Mutations in a nanobody designed against XisI from Roseofilum

The target is the XisI protein of Roseofilum, or possibly one domain of it. The site is mostly helical and combines charged, polar and hydrophobic side chains.

Target sequence: MATLEHLRSAVIQILEELYHYNTSRQEKDVFSEIILDKERDHYLLLDVGWKGKQYIYDSFIHMDIKDGKIWVQRNFTDVDLGEKLAAMGVKKQDIVLGLHSPFIRQFSDYGGV

Starting nanobody sequence: QVQLQESGGGSVQAGGSLKLSCAASGRPLSRYAIGWFRQAPGQDREFVATIGIVGIPYYADSVKGRFTISRDNAKNTGYLQMNSLKPEDTAVYYCAAGPFGFGTTPGDFDYWGQGTQVTVSS

Predicted complex (target, then binder):
């Protein structure tokens, strides 16, 4: 059974690893930012800046923890966050793919709330 | 607590290859970054490679292109494939587990194996 601290640790470790990877490959004038709100359990990784004349504001990972479950709200990466969380000991029923509609969620091994 | 046991060390001629294994027990290794360090006589432990829970590997410059770190979470085991070995690679190799996939110092790792000797002769 995963405690809240275990859920937080899993989310934070994944985000910090990806943040470190992104900052080692950062484009000029585009900066990766990591947001870890442990008080309300909102966890984000985003890019902010300018690529030439194009303004960049892209929250490409967003996970929340609510009611004992990790909600994957956004994942614009090649990393399967659900599988990584499960490998870290988070039960699949405690992982909610919030980026899918409730109808679509019912066809996965993850939680359906 | 996780217990780590290295294997696969030995003696090899320069230019040869060895594959080290790091078997874990007690807890799933999938919850940890896996690191490899080495220590030659009279020297501090030197970072070799690390691989995080996401799977992104990092290498010391001295081994980049020659060594490959990997993990098999189903077997609860980490690996270090060492190719094009040089006499300077001679050391005791240690497996380590910790919370950070980008850790490059011994203090970044909580659990350590006993070490396995690798000897590369000219």
């Amino acid at each position: 059974m995963a405690t809240l601290e275990h859920l937080r640790s899993a989310v934070i470790q994944i985000l910090e690893e990806l943040y470190h990877y992104n900052t080692s490959r950062q484009e000029k004038d585009v900066f990766s930012e990591i947001i870890l709100d442990k008080e309300r359990d909102h966890y984000l990784l985003l890019d902010v800046g300018w690529k030439g004349k194009q303004y960049i504001y892209d929250s490409f990972i967003h996970m929340d923890i609510k009611d004992g479950k990790i909600w994957v709200q956004r994942n614009f990466t090649d990393v399967d966050l659900g599988e990584k969380l499960a490998a870290m000991g988070v039960k699949k029923q405690d992982i909610v793919l919030g980026l899918h509609s409730p109808f679509i969620r019912q066809f996965s091994d993850y939680g359906g709330v | 607590q996780v217990q780590l046991q290295e294997s696969g060390g030995g003696s090899v001629q320069a230019g040869g290859s060895l594959k080290l294994s790091c078997a874990a027990s007690g807890r799933p290794l999938s919850r940890y970054a896996i690191g490899w360090f080495r220590q030659a006589p009279g020297q501090d432990r030197e970072f070799v490679a690390t691989i995080g829970i996401v799977g992104i590997p990092y290498y010391a410059d001295s081994v980049k292109g020659r060594f490959t770190i990997s993990r098999d979470n189903a077997k609860n085991t980490g690996y270090l494939q060492m190719n094009s070995l040089k006499p300077e690679d001679t050391a005791v190799y240690y497996c380590a587990a910790g919370p950070f996939g980008f850790g490059t110092t011994p203090g970044d790792f909580d659990y350590w194996g006993q070490g396995t000797q690798v000897t590369v002769s000219s």

Numbering runs sequentially along each chain, not by an antibody scheme. All structures and outcomes are computed, and none is confirmed by experiment. Each mutant is compared with the reference, the best design so far. Mutations always refer to the nanobody, whose three loops (CDR1 to CDR3) meet target residues Q13 to Y21 and V79 to M88.

R31V replaces a CDR1 arginine that lies against target M88. The model says it greatly weakens the interface. No reliable pose emerges, and valine may be too short to reach across as arginine does.

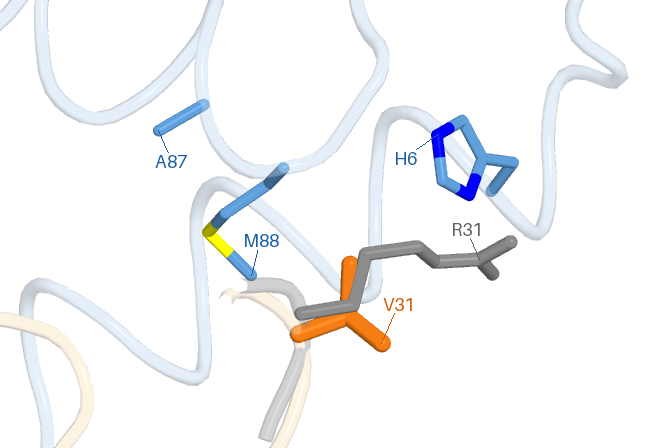
R31V near target H6, A87 and M88, with the old side chain gray, the new one orange and the target blue. Dashes in these pictures mark polar contacts in a single prediction; the description keeps to bonds found in a majority of the models.

V54P alters a CDR2 valine that touches target I14, E17, L18 and V79 and forms backbone hydrogen bonds to E17 and K84. In this binder, it is predicted to impair binding severely. The placement becomes uncertain, plausibly because proline has no amide hydrogen to donate and constrains the loop.

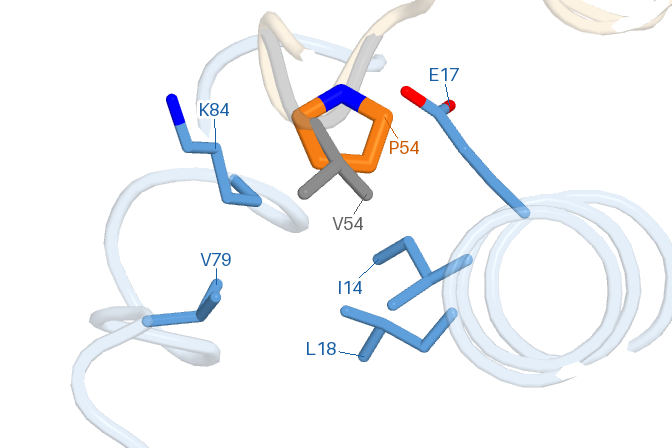
V54P laid onto the reference pose, with target I14, E17, L18, V79 and K84.

R31G+V54S changes both the arginine at target M88 and the valine at I14, L18 and V79. In short, the prediction is much worse. No convincing complex forms. Both mutations remove nonpolar surface, but their effects cannot be separated.

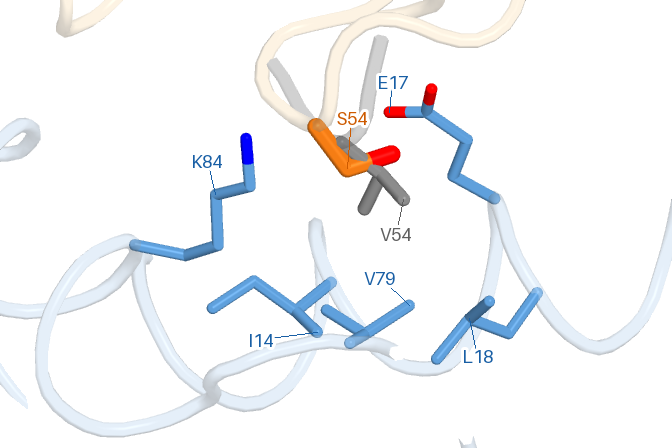
V54S laid onto the reference pose, with target I14, E17, L18, V79 and K84.

G52L+F100I alters a CDR2 glycine and a CDR3 phenylalanine that only graze target E17 and E16, respectively. The pair likely makes a much looser binder in the model. The pose is unresolved, and the sparse original contacts do not explain why.

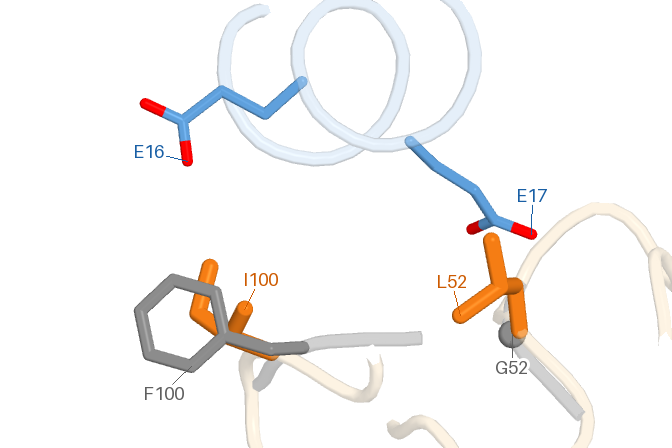
G52L+F100I laid onto the reference pose, with target E16 and E17.

V54I+G103E enlarges the valine at target I14, L18 and V79 and replaces a CDR3 glycine with no lasting target contact. The model says the pair strengthens the interface, and it becomes the reference. Binder I54 touches only E17 and L18, while E103 makes no stable contact. Backbone hydrogen bonds to E17 disappear at binder I53 and G55, but new ones link P99 to target Q13 and G101 to E17. CDR3 may sit better, although neither mutation alone can be credited.

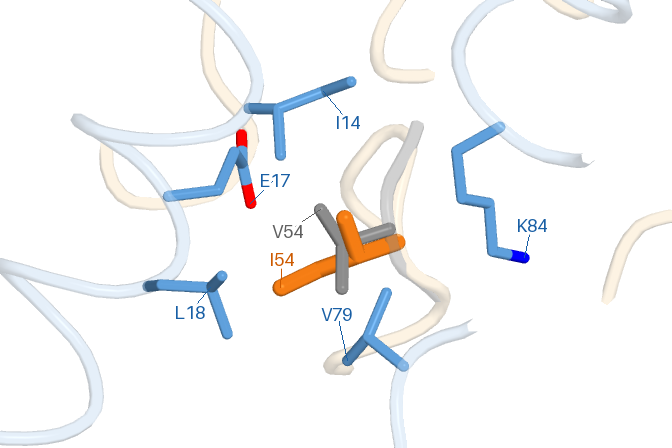
V54I with target I14, E17, L18, V79 and K84.

I53V trims a CDR2 isoleucine that contacts target Q13, I14, E17 and M88. Introduced here, it is predicted to improve binding and is carried forward. V53 keeps Q13 and M88, and both it and binder I54 regain backbone hydrogen bonds to E17. Binder R31 reaches target H6 but loses a hydrogen bond to the M88 backbone. The smaller side chain probably lets the loop settle against E17.

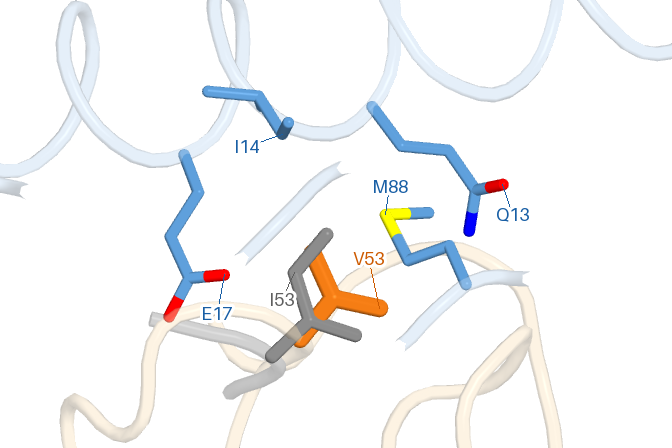
I53V with target Q13, I14, E17 and M88.

V53K puts lysine in place of the valine lying against target Q13 and M88. The predicted result is far worse. The model finds no dependable pose, suggesting that a long, charged side chain fits poorly here despite the acidic E17 nearby.

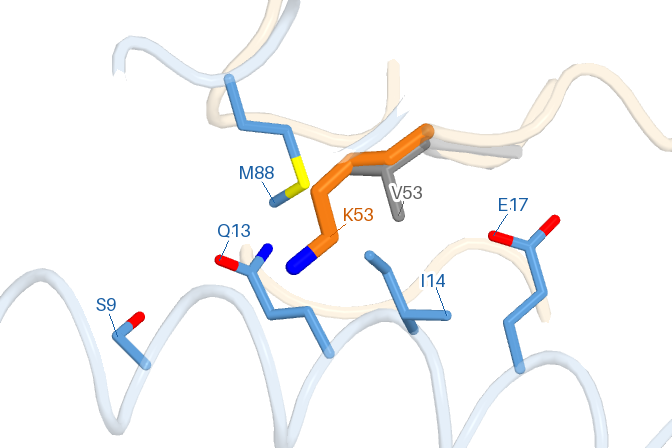
V53K laid onto the reference pose, with target S9, Q13, I14, E17 and M88.

F102L replaces a CDR3 ring that spans target E16, E17 and H20. Relative to the reference, the expected result is a much looser binder. Leucine retains only H20, and binder R31 trades a backbone hydrogen bond with target Q13 for a bond to the M88 backbone. A broad ring seems necessary to cover all three residues.

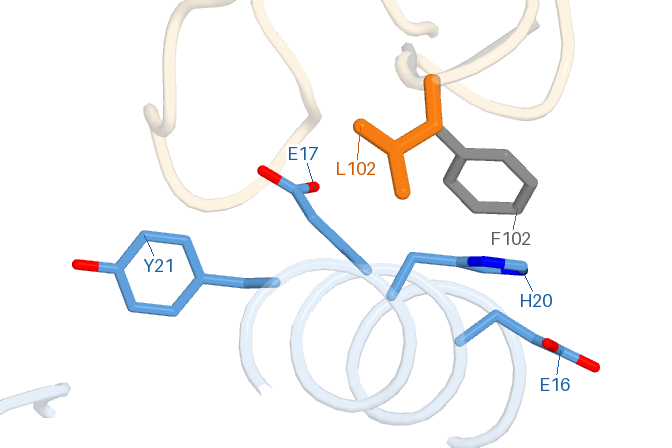
F102L with target E16, E17, H20 and Y21.

F100L changes a phenylalanine that now rests on target Q13 and E16. The model says it weakens the interface. Leucine keeps E16 but loses Q13, probably because it lacks the ring's reach.

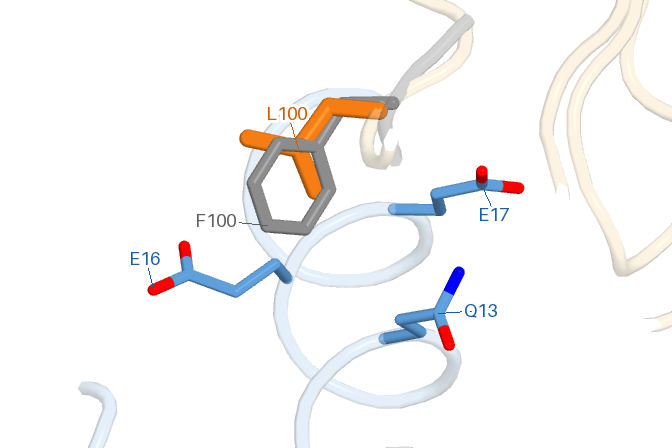
F100L with target Q13, E16 and E17.

I54V restores the starting residue where isoleucine now touches target I14, E17, L18 and K84. In this background, it is predicted to improve binding, giving a new reference with I53V+G103E. Valine recovers the V79 contact and the backbone hydrogen bond to K84, and binder G55 again bonds to E17. The patch appears to suit valine's size, which hints that the earlier double mutant owed its gain to G103E.

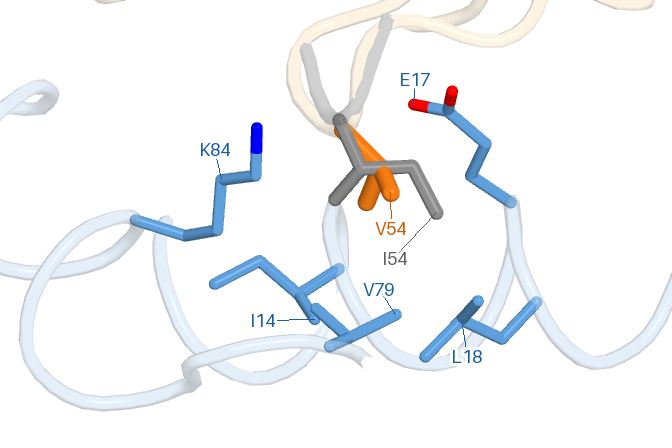
I54V with target I14, E17, L18, V79 and K84.

S30N replaces a CDR1 serine that hydrogen-bonds to the backbone of target A87. In a word, the prediction is worse. Asparagine keeps that bond and adds contact with M88, so the contacts do not explain the decline, though extra bulk may be unfavorable.

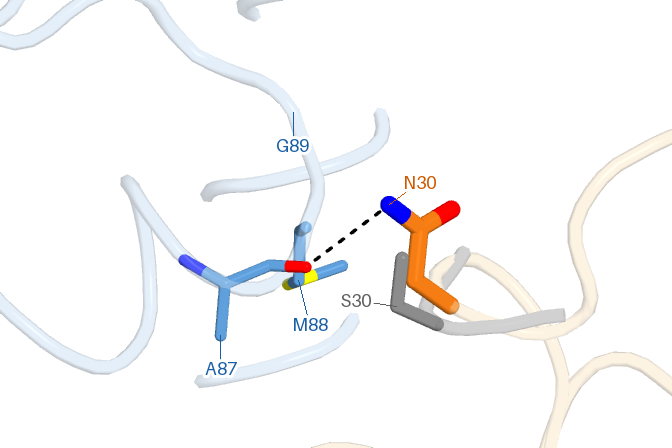
S30N with target A87, M88 and G89.

E103L replaces the glutamate that has no persistent target contact. It likely yields a far looser binder in the model. No trustworthy pose remains. Direct contacts offer no explanation, but glutamate may favor a useful CDR3 conformation.

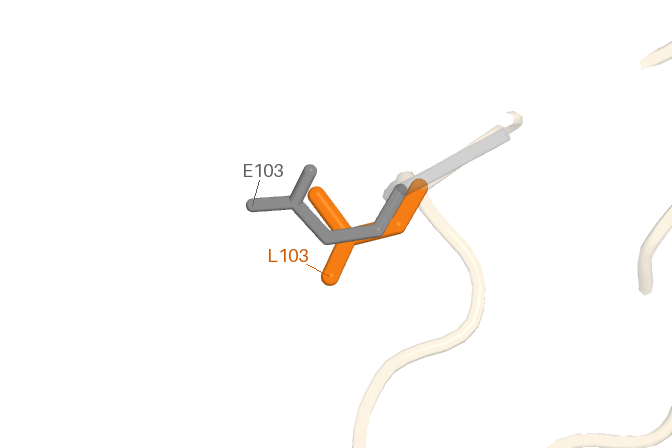
E103L laid onto the reference pose, with no target residue close enough to draw.

S30E+F102L changes the serine bonded to target A87 and the ring over E16, E17 and H20. The model says the pair sharply weakens the interface. The complex is poorly defined, and since F102L was already damaging alone, the role of S30E is unclear.

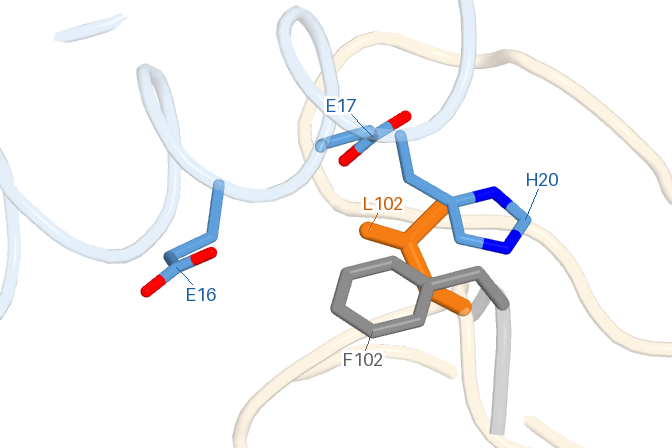
F102L laid onto the reference pose, with target E16, E17 and H20.

F100I replaces the ring on target Q13 and E16, this time alone. In this binder, it is predicted to impair binding greatly. Isoleucine holds no stable contact, and hydrogen bonds vanish from binder R31 and P99 to target Q13 and from Y58 to H20. Branching close to the backbone may make it a poorer substitute for the ring than leucine.

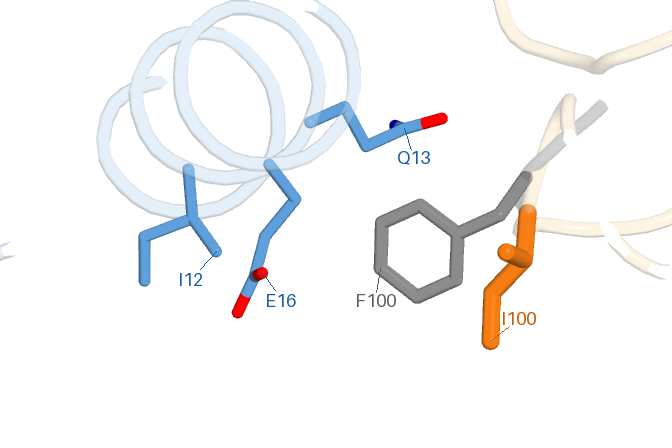
F100I with target I12, Q13 and E16.

V54F puts a ring in place of the valine among target I14, E17, L18 and V79. In brief, the computed outcome is much worse. The binder cannot be placed with confidence, consistent with limited room where even isoleucine trails valine.

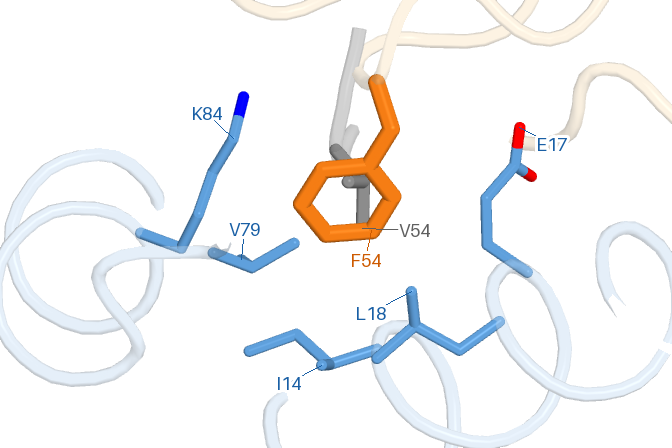
V54F with target I14, E17, L18, V79 and K84.

R31V+F100I replaces the ring on target Q13 and E16 and the arginine that now touches H6 and M88 and bonds to Q13 through the backbone. A much looser binder is expected. V31 keeps only M88, I100 has no lasting contact, binder P99 loses its bond to Q13, and F102 leaves E16. Each mutation has also fared badly alone, so both may contribute.

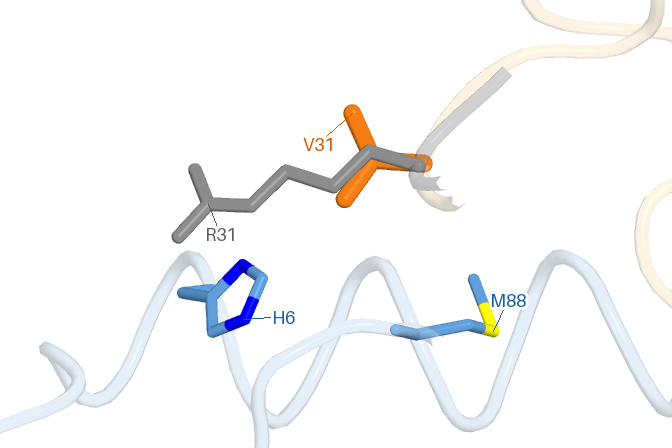
R31V with target H6 and M88.

S30I exchanges the serine bonded to the target A87 backbone for a hydrophobic residue. The model says it strongly weakens the interface. Isoleucine touches A87 and M88 but cannot donate a side-chain hydrogen bond. Together with S30N, this suggests that both small size and polarity matter.

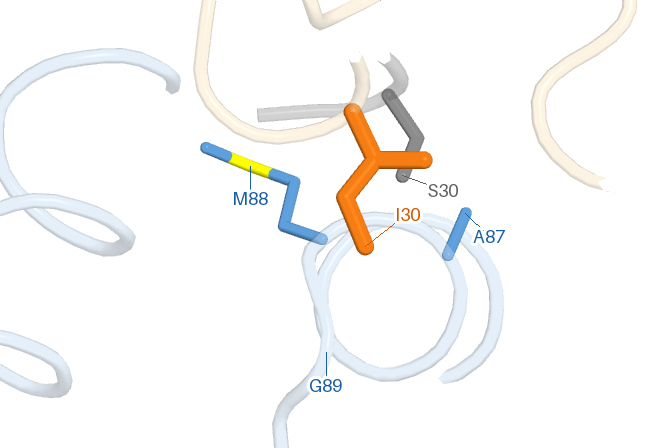
S30I with target A87, M88 and G89.

Y58F removes the hydroxyl from a CDR2 tyrosine that lies against target H20 and hydrogen-bonds to it. Introduced here, it is predicted to impair binding severely. The ring turns up at M88 instead, implying a different pose. The hydroxyl probably helps fix the binder's orientation.

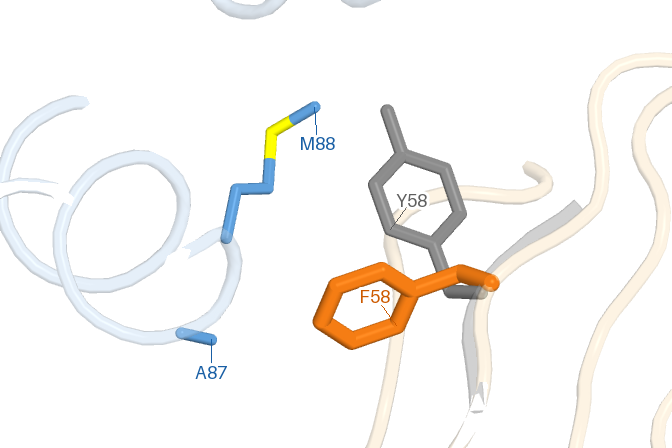
Y58F with the old binder laid onto the new pose, beside target A87 and M88.

F102L, now applied alone to the current reference, again removes the ring over target E16, E17 and H20. The prediction is far worse. This time no credible pose forms, supporting the need for an aromatic side chain here.

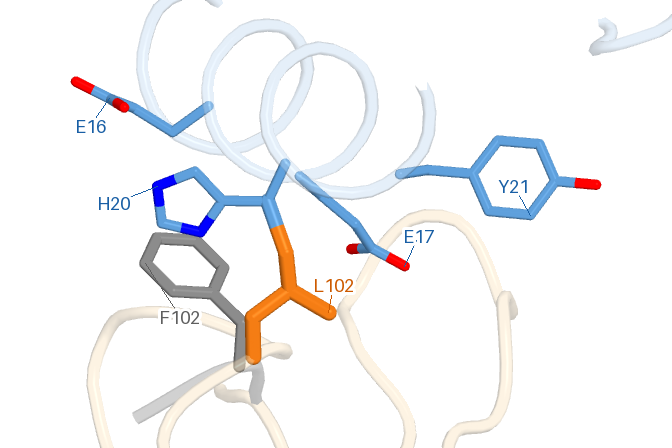
F102L with target E16, E17, H20 and Y21.

The best design overall carries I53V+G103E. Its predicted binding is far better than that of the starting nanobody, and its modelled interface is moderately confident.

Final sequence: QVQLQESGGGSVQAGGSLKLSCAASGRPLSRYAIGWFRQAPGQDREFVATIGVVGIPYYADSVKGRFTISRDNAKNTGYLQMNSLKPEDTAVYYCAAGPFGFETTPGDFDYWGQGTQVTVSS

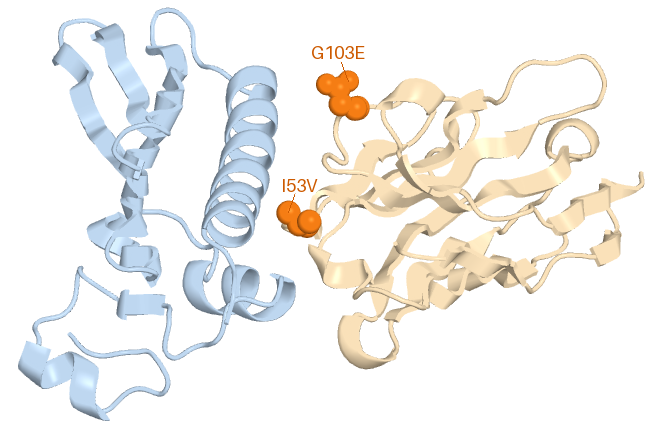
The final complex, with the target pale blue, the binder pale orange and the side chains of I53V+G103E as orange spheres.

Against this target, the predictions favor a compact CDR2 whose backbone, from binder V53 to I56, hydrogen-bonds to target E17. Valine suits both position 53, against Q13 and M88, and position 54, against I14, L18 and V79. Aromatic side chains cover the neighboring surface, with binder F100 on Q13 and E16, F102 on E16, E17 and H20, and Y58 offering its hydroxyl to H20. CDR1 does best with a small hydrogen-bond donor, S30, at the A87 backbone and a long side chain, R31, reaching H6 and M88. Glutamate is favored at binder position 103 despite making no lasting contact.

The predictions disfavor extra bulk at binder positions 30, 53 and 54, lysine at 53, proline at 54, valine at 31 and leucine at 103. They also argue against aliphatic replacements for F100 and F102 and against removing the Y58 hydroxyl.